An antibody Fv against the S4 domain protein YaaA

The starting design is an antibody Fv that sits across helix, strand and loop residues of the bacterial S4 domain protein YaaA, using both its heavy chain (HC) and light chain (LC).

Target: MKEQRIKIDTEFIKLDQLLKLSNQVSTGGEAKVCILSEEVKVNGEIETRRGKKIRSGDKVEINGELIVVE

Starting design: VH: QVQLVQSGAEVKKPGSSVKVSCKASGGTFIMRLASWVRQAPGQGLEYLGEVKLFTGAANYNKKFKGRVTITADKSTSTAYMELSSLRSEDTAVYYCARLSPPEPRKRKPSAYWGQGTMVTVSS VL: DVVMTQSPLSLPVTLGQPASISCRSSQSLLTYYGDNLLNWFQQRPGQSPRRLIYKASKRDSGVPDRFSGSGSGTDFTLKISRVEAEDVGVYYCMQDRDTPLTFGQGTKLEIK

Predicted starting complex, target first:
């Protein structure tokens, strides 16, 4: 599983914004499609909320890749 | 049901290039990631690389020393693999596939392979 | 690159008997979540491969329960509890832990 580390300077980032920032999708609409299709896991659990708050220490899985948020 | 449909067989001369297409279809499905794998006659499976359809971001097996280019057209749900400077050992069936292990949803398979495209390189 | 080694490479089996295929990786396939990123594919004669097992032990949709996967880290096994005629083909393990994705050499299962 390819690993990507993303640093955030804020308390959190929304899941759809994280997917754009990590270059997994190009648009918010594409992020929404992936999230609503149950293709995204947060900390090992399927997440369907595009506005899920993602914080330092969280791990997000999409397309066989792991995004480690720092 | 999702289908990956590849372009037809090709016969090529050494030193030329080949470009194979792979179109995903099936209801509202939009392919996210396409991988390319080849199989020489009587041989095993070899990974070439992959592309994210939404962004065009690609990763390559460095064994091919930049001879492979993998691209996508998200508007048509089509991935492409181009192999240049062809040699006789590039003779193989080329498959597109979704190799990432998504969780199965209901009764749908979670991995898909195209039918394969035979590429023959001969003088 | 992660080297995947299968044994045996040729597996003649009597109908109705169990079969077992071994796959060893040169590096651990374990992730942060404790998942082992090891897959098993079946390729019947003249067909494209299909996935049987993902994450070492999970059956893909539509795969009969006579197929099971086990193992962790670097050592993995595919078992067929009772071989049927339709099981003839070549079986490949594949790791998707590291890039490039790599396959074992294949195990040709035949009915003797």
């Amino acid at each position: 599983m390819k690993e990507q580390r993303i640093k955030i300077d804020t308390e959190f980032i929304k899941l759809d914004q994280l997917l754009k920032l990590s270059n997994q999708v190009s648009t918010g609409g594409e992020a929404k499609v992936c999230i609503l299709s149950e293709e995204v896991k947060v900390n090992g659990e399927i997440e369907t909320r595009r506005g899920k708050k993602i914080r330092s220490g969280d791990k997000v899985e999409i397309n066989g890749e792991l995004i480690v948020v720092e | 049901q999702v289908q990956l449909v590849q372009s037809g067989a090709e016969v090529k001369k050494p030193g030329s290039s080949v470009k194979v297409s792979c179109k995903a279809s099936g209801g509202t499905f939009i392919m996210r990631l396409a991988s390319w794998v080849r199989q020489a006659p009587g041989q095993g499976l070899e990974y070439l690389g992959e592309v994210k359809l939404f962004t065009g971001a690609a990763n390559y097996n460095k064994k091919f020393k930049g001879r492979v280019t993998i691209t996508a057209d998200k508007s048509t749900s089509t991935a492409y693999m181009e192999l240049s400077s062809l040699r006789s050992e590039d003779t193989a069936v080329y498959y597109c596939a979704r190799l990432s292990p998504p969780e199965p949803r209901k009764r749908k398979p979670s991995a898909y392979w195209g039918q394969g495209t035979m590429v023959t390189v001969s003088s | 690159d992660v080297v995947m080694t299968q044994s045996p490479l040729s597996l003649p089996v009597t109908l109705g008997q169990p079969a077992s295929i071994s796959c060893r990786s040169s590096q651990s396939l374990l992730t942060y979540y404790g998942d082992n990123l090891l897959n098993w594919f079946q390729q019947r004669p003249g067909q494209s491969p299909r996935r049987l097992i993902y994450k070492a032990s999970k059956r893909d949709s539509g795969v009969p329960d006579r197929f099971s996967g086990s193992g962790s880290g670097t050592d993995f096994t595919l078992k067929i509890s009772r071989v049927e005629a339709e099981d003839v083909g070549v079986y490949y393990c594949m790791q998707d832990r590291d890039t490039p994705l790599t396959f074992g050499q294949g195990t040709k299962l035949e009915i003797k």

All structures here are models, and every effect on binding comes from a calculation on the interface rather than an experiment. Numbering is sequential along each chain.

In CDR-H2, HC Phe54 lies against the target helix bearing Glu30 and Cys34. HC Arg32, Lys52 and Lys74 form salt bridges with target Glu39, Glu65 and Glu30, respectively. The LC covers the target's N terminus and the strand residues Lys59 and Leu66. Each design below adds a mutation to the incumbent, the best design so far.

The first design takes HC Phe54 to Thr. The phenylalanine rests on target Val25, Glu30 and Cys34, with a backbone hydrogen bond to Ser26. The mutation is predicted to destabilize the complex severely. No reliable pose emerges, but a small polar residue probably cannot cover the same surface.

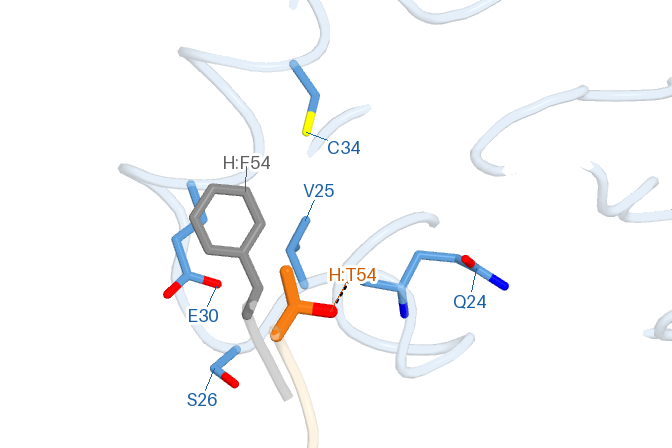
HC Phe54 to Thr, with the old side chain in gray, the new in orange, and target residues including Val25, Glu30 and Cys34 in blue. In every panel, a dashed line is a polar contact in that particular model; the description keeps to bonds found in a majority of the models.

HC Phe54 to Val replaces the same ring on the same patch with a branched hydrocarbon. This scores far below the incumbent. The pose is again uncertain, though the result suggests that hydrophobicity without enough size is insufficient.

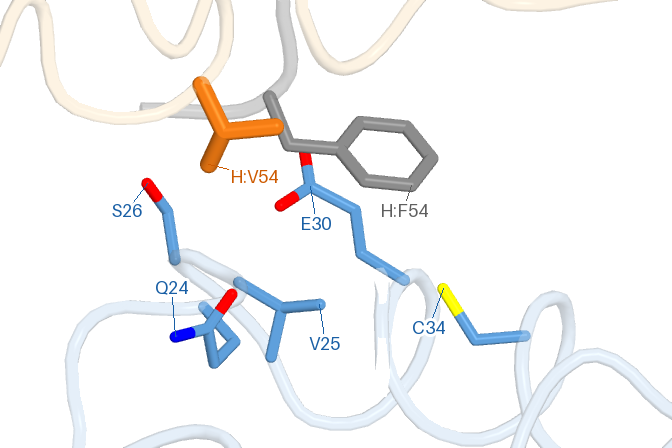
HC Phe54 to Val, beside target Val25, Glu30 and Cys34.

Next door, HC Thr55 to Glu changes a residue that touches target Asn23 and Val25. It is predicted to impair binding greatly. The model cannot place this complex with confidence; a longer, charged side chain may be hard to accommodate against that loop.

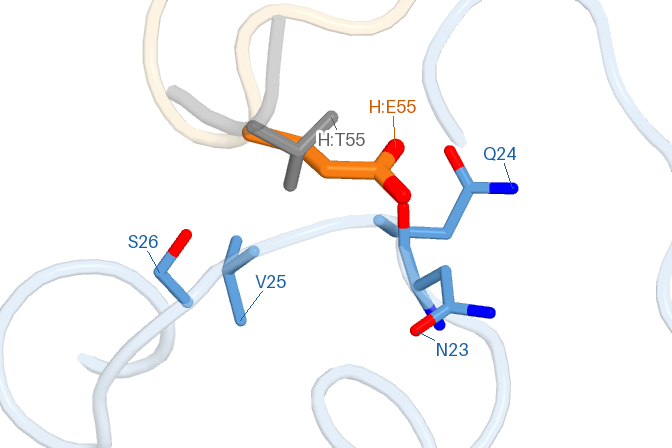
HC Thr55 to Glu, with target Asn23 through Ser26.

LC Arg97 to Lys alters a residue whose backbone hydrogen-bonds to that of target Met1. The design scores level with the incumbent and is not kept. The bond survives, as one would expect of a main-chain interaction.

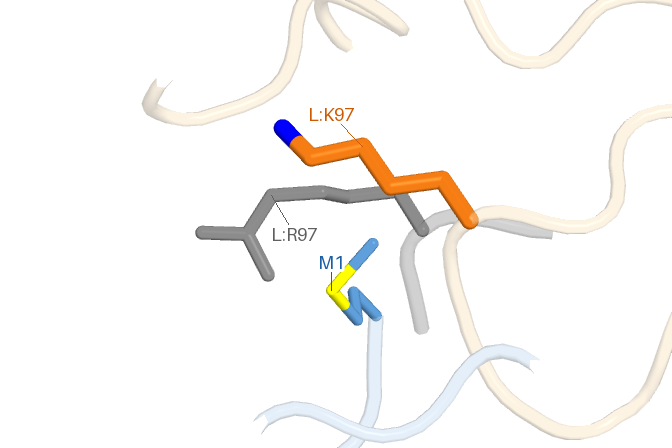
LC Arg97 to Lys, beside target Met1.

LC Thr31 to Tyr enlarges a CDR-L1 residue with no stable target contact. It is predicted to boost binding, and this design becomes the incumbent. The tyrosine lies against target Met1 and Leu66 and hydrogen-bonds to Glu3. Its ring apparently spans a gap that threonine cannot, adding both nonpolar and polar contact.

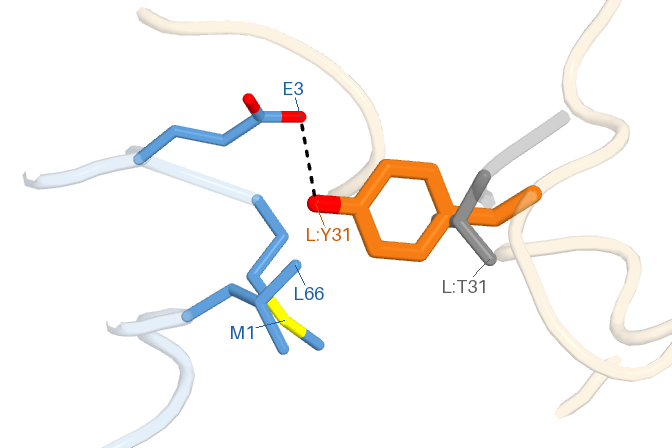
LC Thr31 to Tyr, with target Met1, Glu3 and Leu66.

HC Phe54 to His puts a different ring where phenylalanine meets target Val25, Glu30 and Cys34. The calculation strongly disfavors it. Histidine hydrogen-bonds to the target backbone from Asn23 to Val25 but gives up Glu30 and Cys34. Polar bonds to the loop seem a poor exchange for a large nonpolar face against the helix.

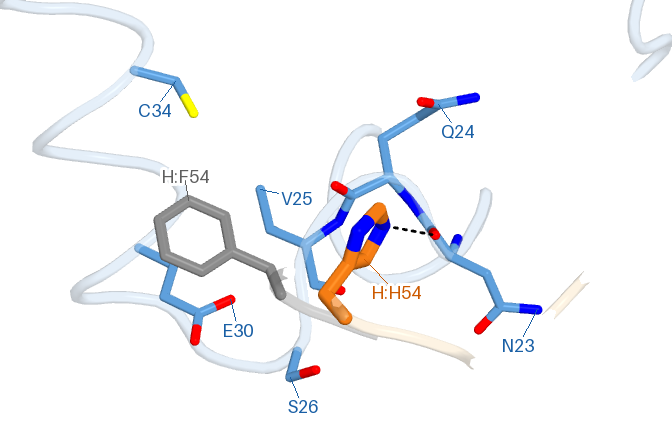
HC Phe54 to His, with target Asn23 through Ser26, Glu30 and Cys34.

HC Arg32 to Ile replaces a CDR-H1 residue that now touches target Cys34 as well as pairing with Glu39. The mutation is predicted to stabilize the complex and is carried forward. Isoleucine loses the salt bridge but still contacts both residues and adds target Ile62, while HC Ile30 gains contact with target Val33. A compact nonpolar group probably suits the surface around Cys34 and Ile62 better than a long charged one.

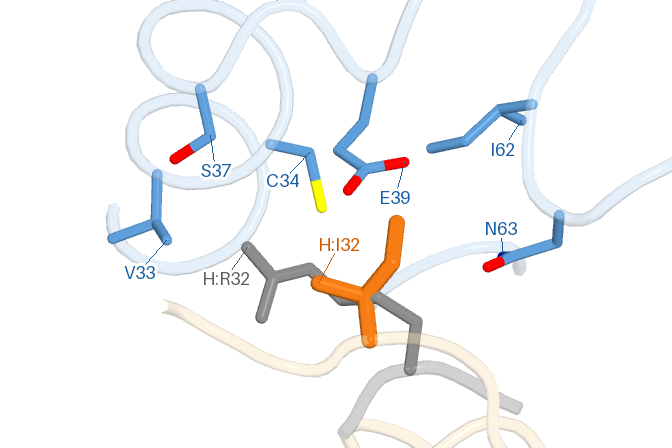
HC Arg32 to Ile, among target Val33, Cys34, Glu39 and Ile62.

LC Tyr31 to Pro exchanges the ring that contacts target Met1 and hydrogen-bonds to Glu3. This is predicted to diminish binding. Proline makes no lasting contact, and the neighboring LC tyrosines shift partners, supporting the idea that this position needs reach.

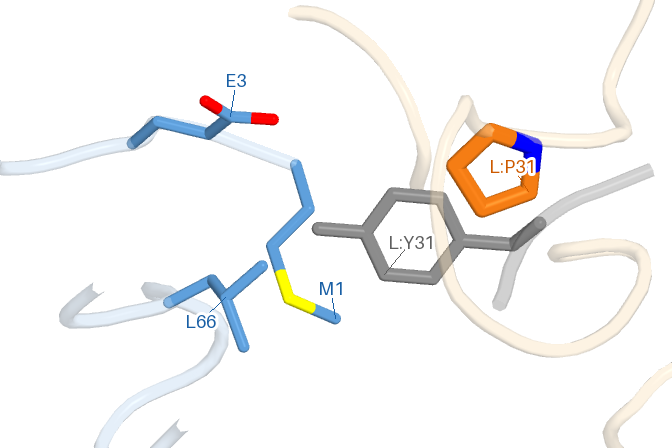
LC Tyr31 to Pro, with target Met1, Glu3 and Leu66.

In CDR-H3, HC Pro104 to Ser changes a residue with no consistent partner on the target. The design scores above the incumbent and replaces it. Serine hydrogen-bonds to target Glu38, and HC Phe29, Asn59 and Pro102 gain contacts with target Ser37, Glu65 and Lys41, respectively. The benefit may come from offering the acid a donor, from freeing the loop backbone, or both.

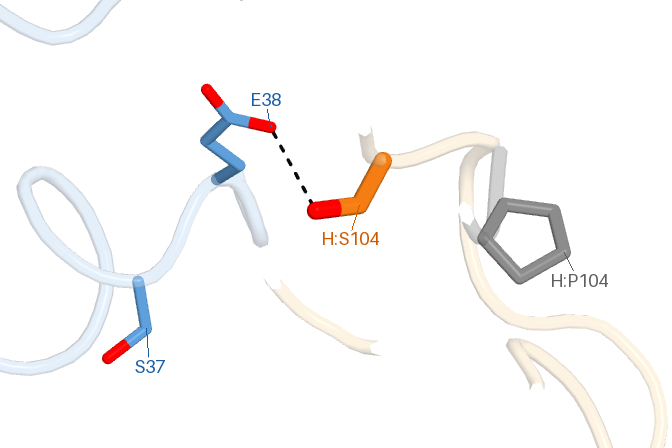
HC Pro104 to Ser, beside target Ser37 and Glu38.

HC Leu33 to Pro alters a residue resting on target Asn63. It is predicted to destabilize the complex greatly. That contact disappears, and neighboring HC Ile32 leaves target Cys34 and Glu39, so proline probably distorts the backbone that positions this part of CDR-H1.

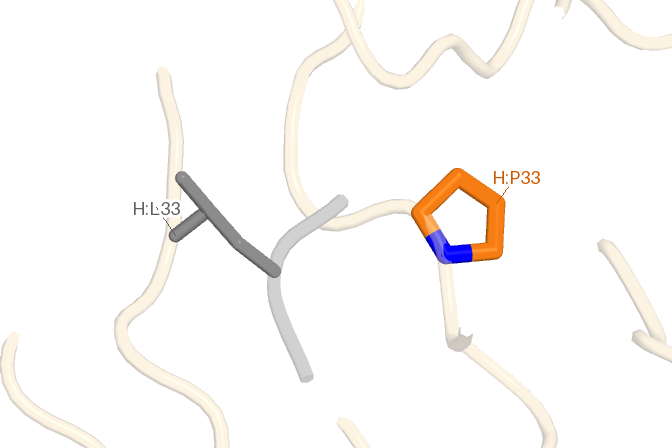
HC Leu33 to Pro, with the old binder superimposed on the new pose.

HC Ser104 to Tyr enlarges the residue that hydrogen-bonds to target Glu38. Predicted binding is essentially unchanged, and serine stays. Tyrosine lies against target Glu38 and Glu39 and hydrogen-bonds to the latter, but the contacts gained elsewhere with serine are lost. The gains and losses plausibly cancel.

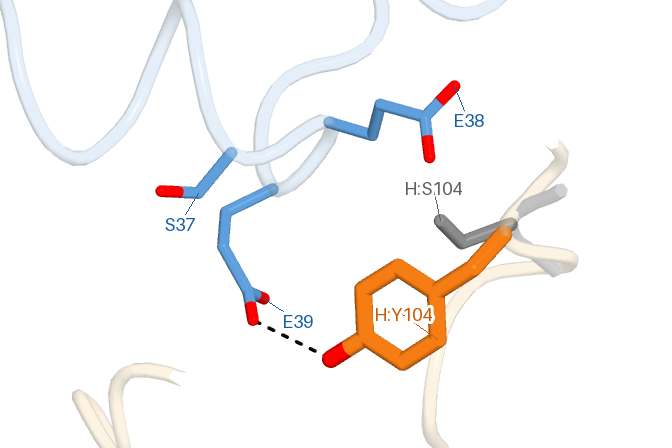
HC Ser104 to Tyr, with target Ser37, Glu38 and Glu39.

HC Glu103 to Trp changes a residue that pairs with target Lys41 in the starting design but only grazes Ile46 in the incumbent. The calculation shows no real preference, so glutamate remains. Tryptophan also just brushes target Ile46, suggesting that extra bulk finds little to engage here.

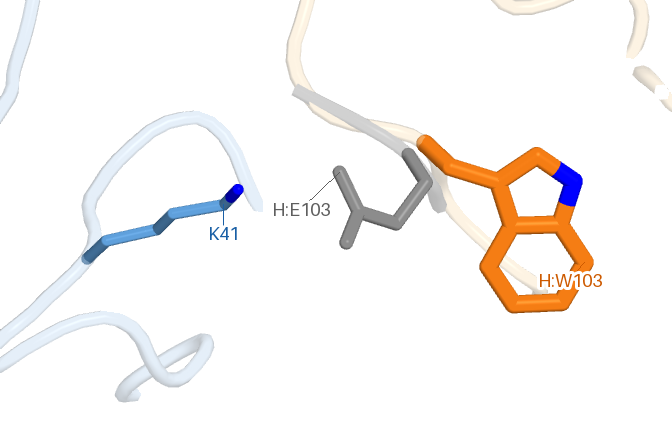
HC Glu103 to Trp, near target Lys41.

HC Arg107 to Gly removes a side chain that forms a salt bridge with target Glu39 and hydrogen-bonds to the backbone of Ser37 and Glu38. This is predicted to impair binding. Glycine holds no target contact, and HC Arg105 and Lys106 lose hydrogen bonds too. The arginine likely anchors CDR-H3 on this acidic loop.

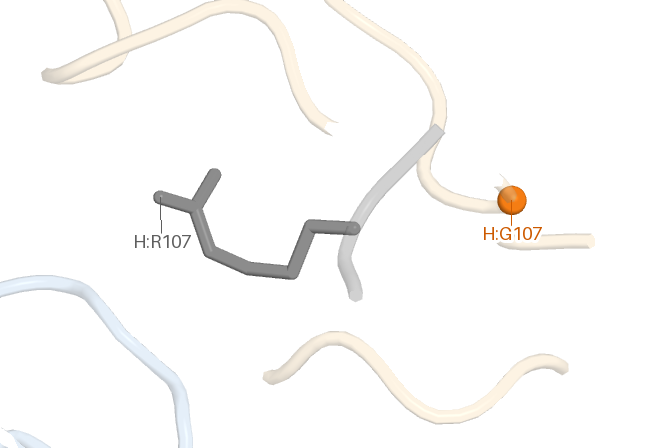
HC Arg107 to Gly, with the old binder overlaid on the new pose.

HC Phe54 to Asn puts an amide where the ring now covers target Glu30, Val33 and Cys34. The design scores far below the incumbent. Asparagine hydrogen-bonds to the backbone of target Gln24 and leaves the helix, while HC Ile32 also loses packing. As with histidine, a polar bond to the loop apparently cannot replace the phenyl ring.

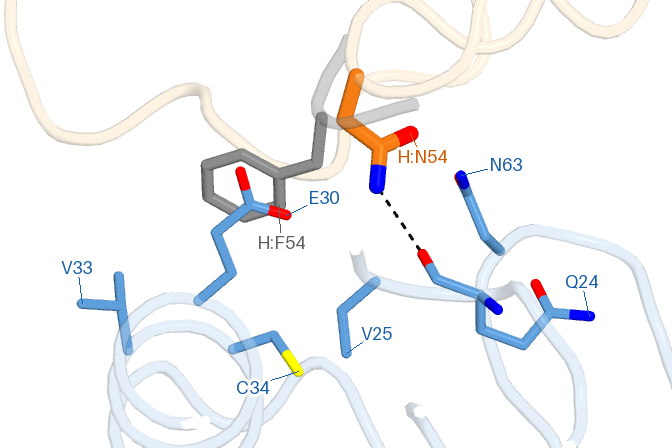
HC Phe54 to Asn, with target Gln24, Glu30, Val33 and Cys34.

HC Ile32 to Pro changes the residue nestled against target Cys34, Glu39 and Ile62. It scores about even with the incumbent, which keeps isoleucine. Proline retains target Cys34 and Glu39 without reaching Ile62, so compact nonpolar character may matter more than that particular contact.

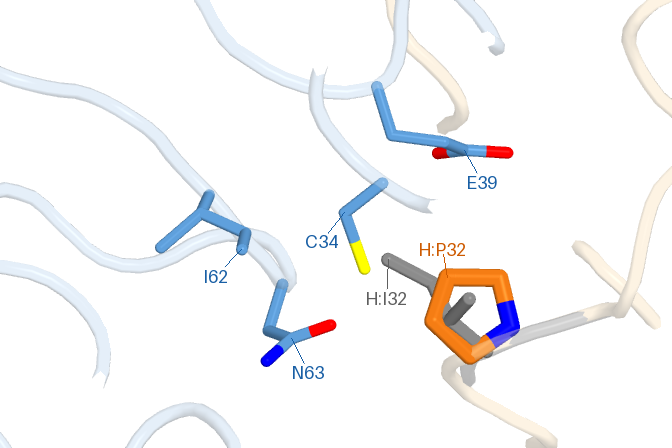
HC Ile32 to Pro, with target Cys34, Glu39 and Ile62.

LC Arg97 to Lys recurs in the current background, where the backbone still pairs with target Met1. The predicted effect is again neutral, and arginine stays. The hydrogen bond persists, seemingly indifferent to which basic side chain is attached.

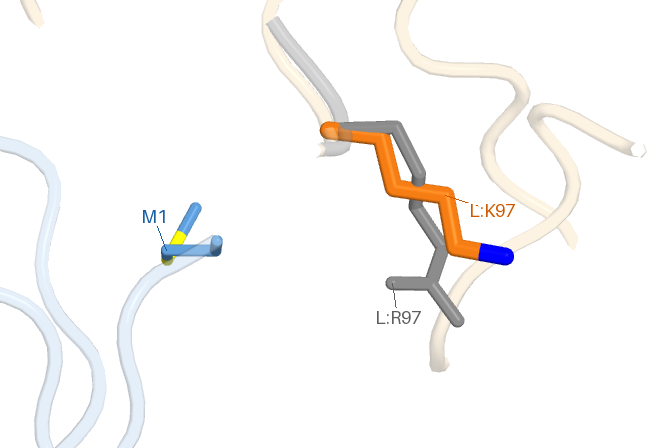
LC Arg97 to Lys, shown with target Met1.

LC Tyr32 to Leu replaces a ring lying on target Lys59 and Leu66. Computed binding hardly moves, and tyrosine is retained. Leucine keeps only Leu66 and some HC contacts lapse, perhaps offset by a new hydrogen bond from LC Asp98 to the backbone of target Met1.

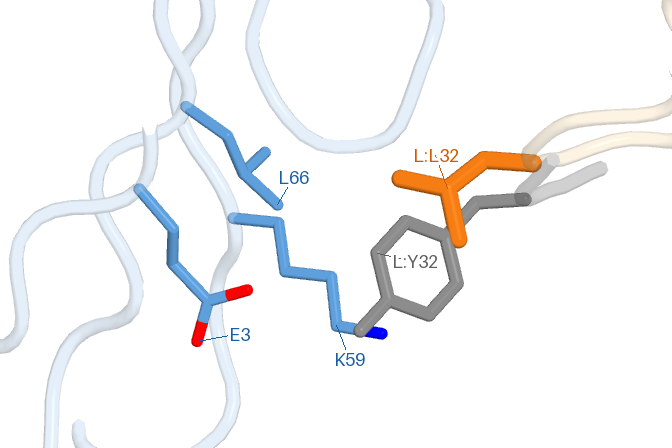
LC Tyr32 to Leu, with target Glu3, Lys59 and Leu66.

The best design overall combines LC Thr31 to Tyr, HC Arg32 to Ile and HC Pro104 to Ser. It scores far above the start, and its interface is modelled with confidence.

Final design: VH: QVQLVQSGAEVKKPGSSVKVSCKASGGTFIMILASWVRQAPGQGLEYLGEVKLFTGAANYNKKFKGRVTITADKSTSTAYMELSSLRSEDTAVYYCARLSPPESRKRKPSAYWGQGTMVTVSS VL: DVVMTQSPLSLPVTLGQPASISCRSSQSLLYYYGDNLLNWFQQRPGQSPRRLIYKASKRDSGVPDRFSGSGSGTDFTLKISRVEAEDVGVYYCMQDRDTPLTFGQGTKLEIK

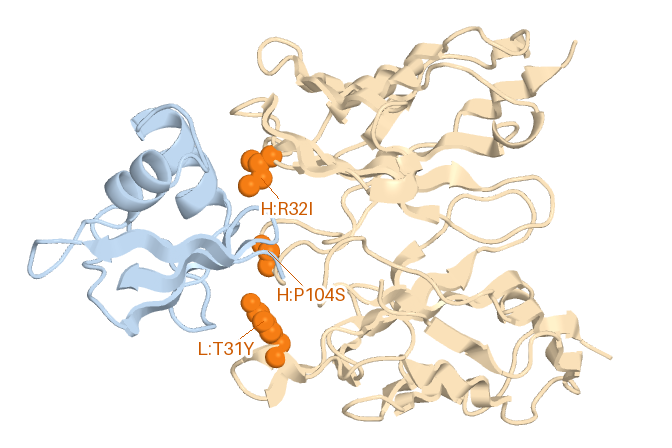
The whole final complex, with the target in pale blue, the binder in pale orange, and side chains that differ from the start as orange spheres.

Against this target, the predictions favor nonpolar packing on the helix around Cys34: phenylalanine at HC 54 and a compact residue such as isoleucine or proline at HC 32. Along target Ser37 to Glu39 they favor hydrogen-bond donors and positive charge, with arginine at HC 107 and serine or tyrosine at HC 104. Near the target's N terminus they favor tyrosine at LC 31, long enough to reach Met1 and Glu3. HC 103, LC 32 and LC 97 tolerate the substitutions tried. The changes to avoid, by these calculations, are smaller or more polar residues at HC 54, glutamate at HC 55, glycine at HC 107, and proline at HC 33 or LC 31.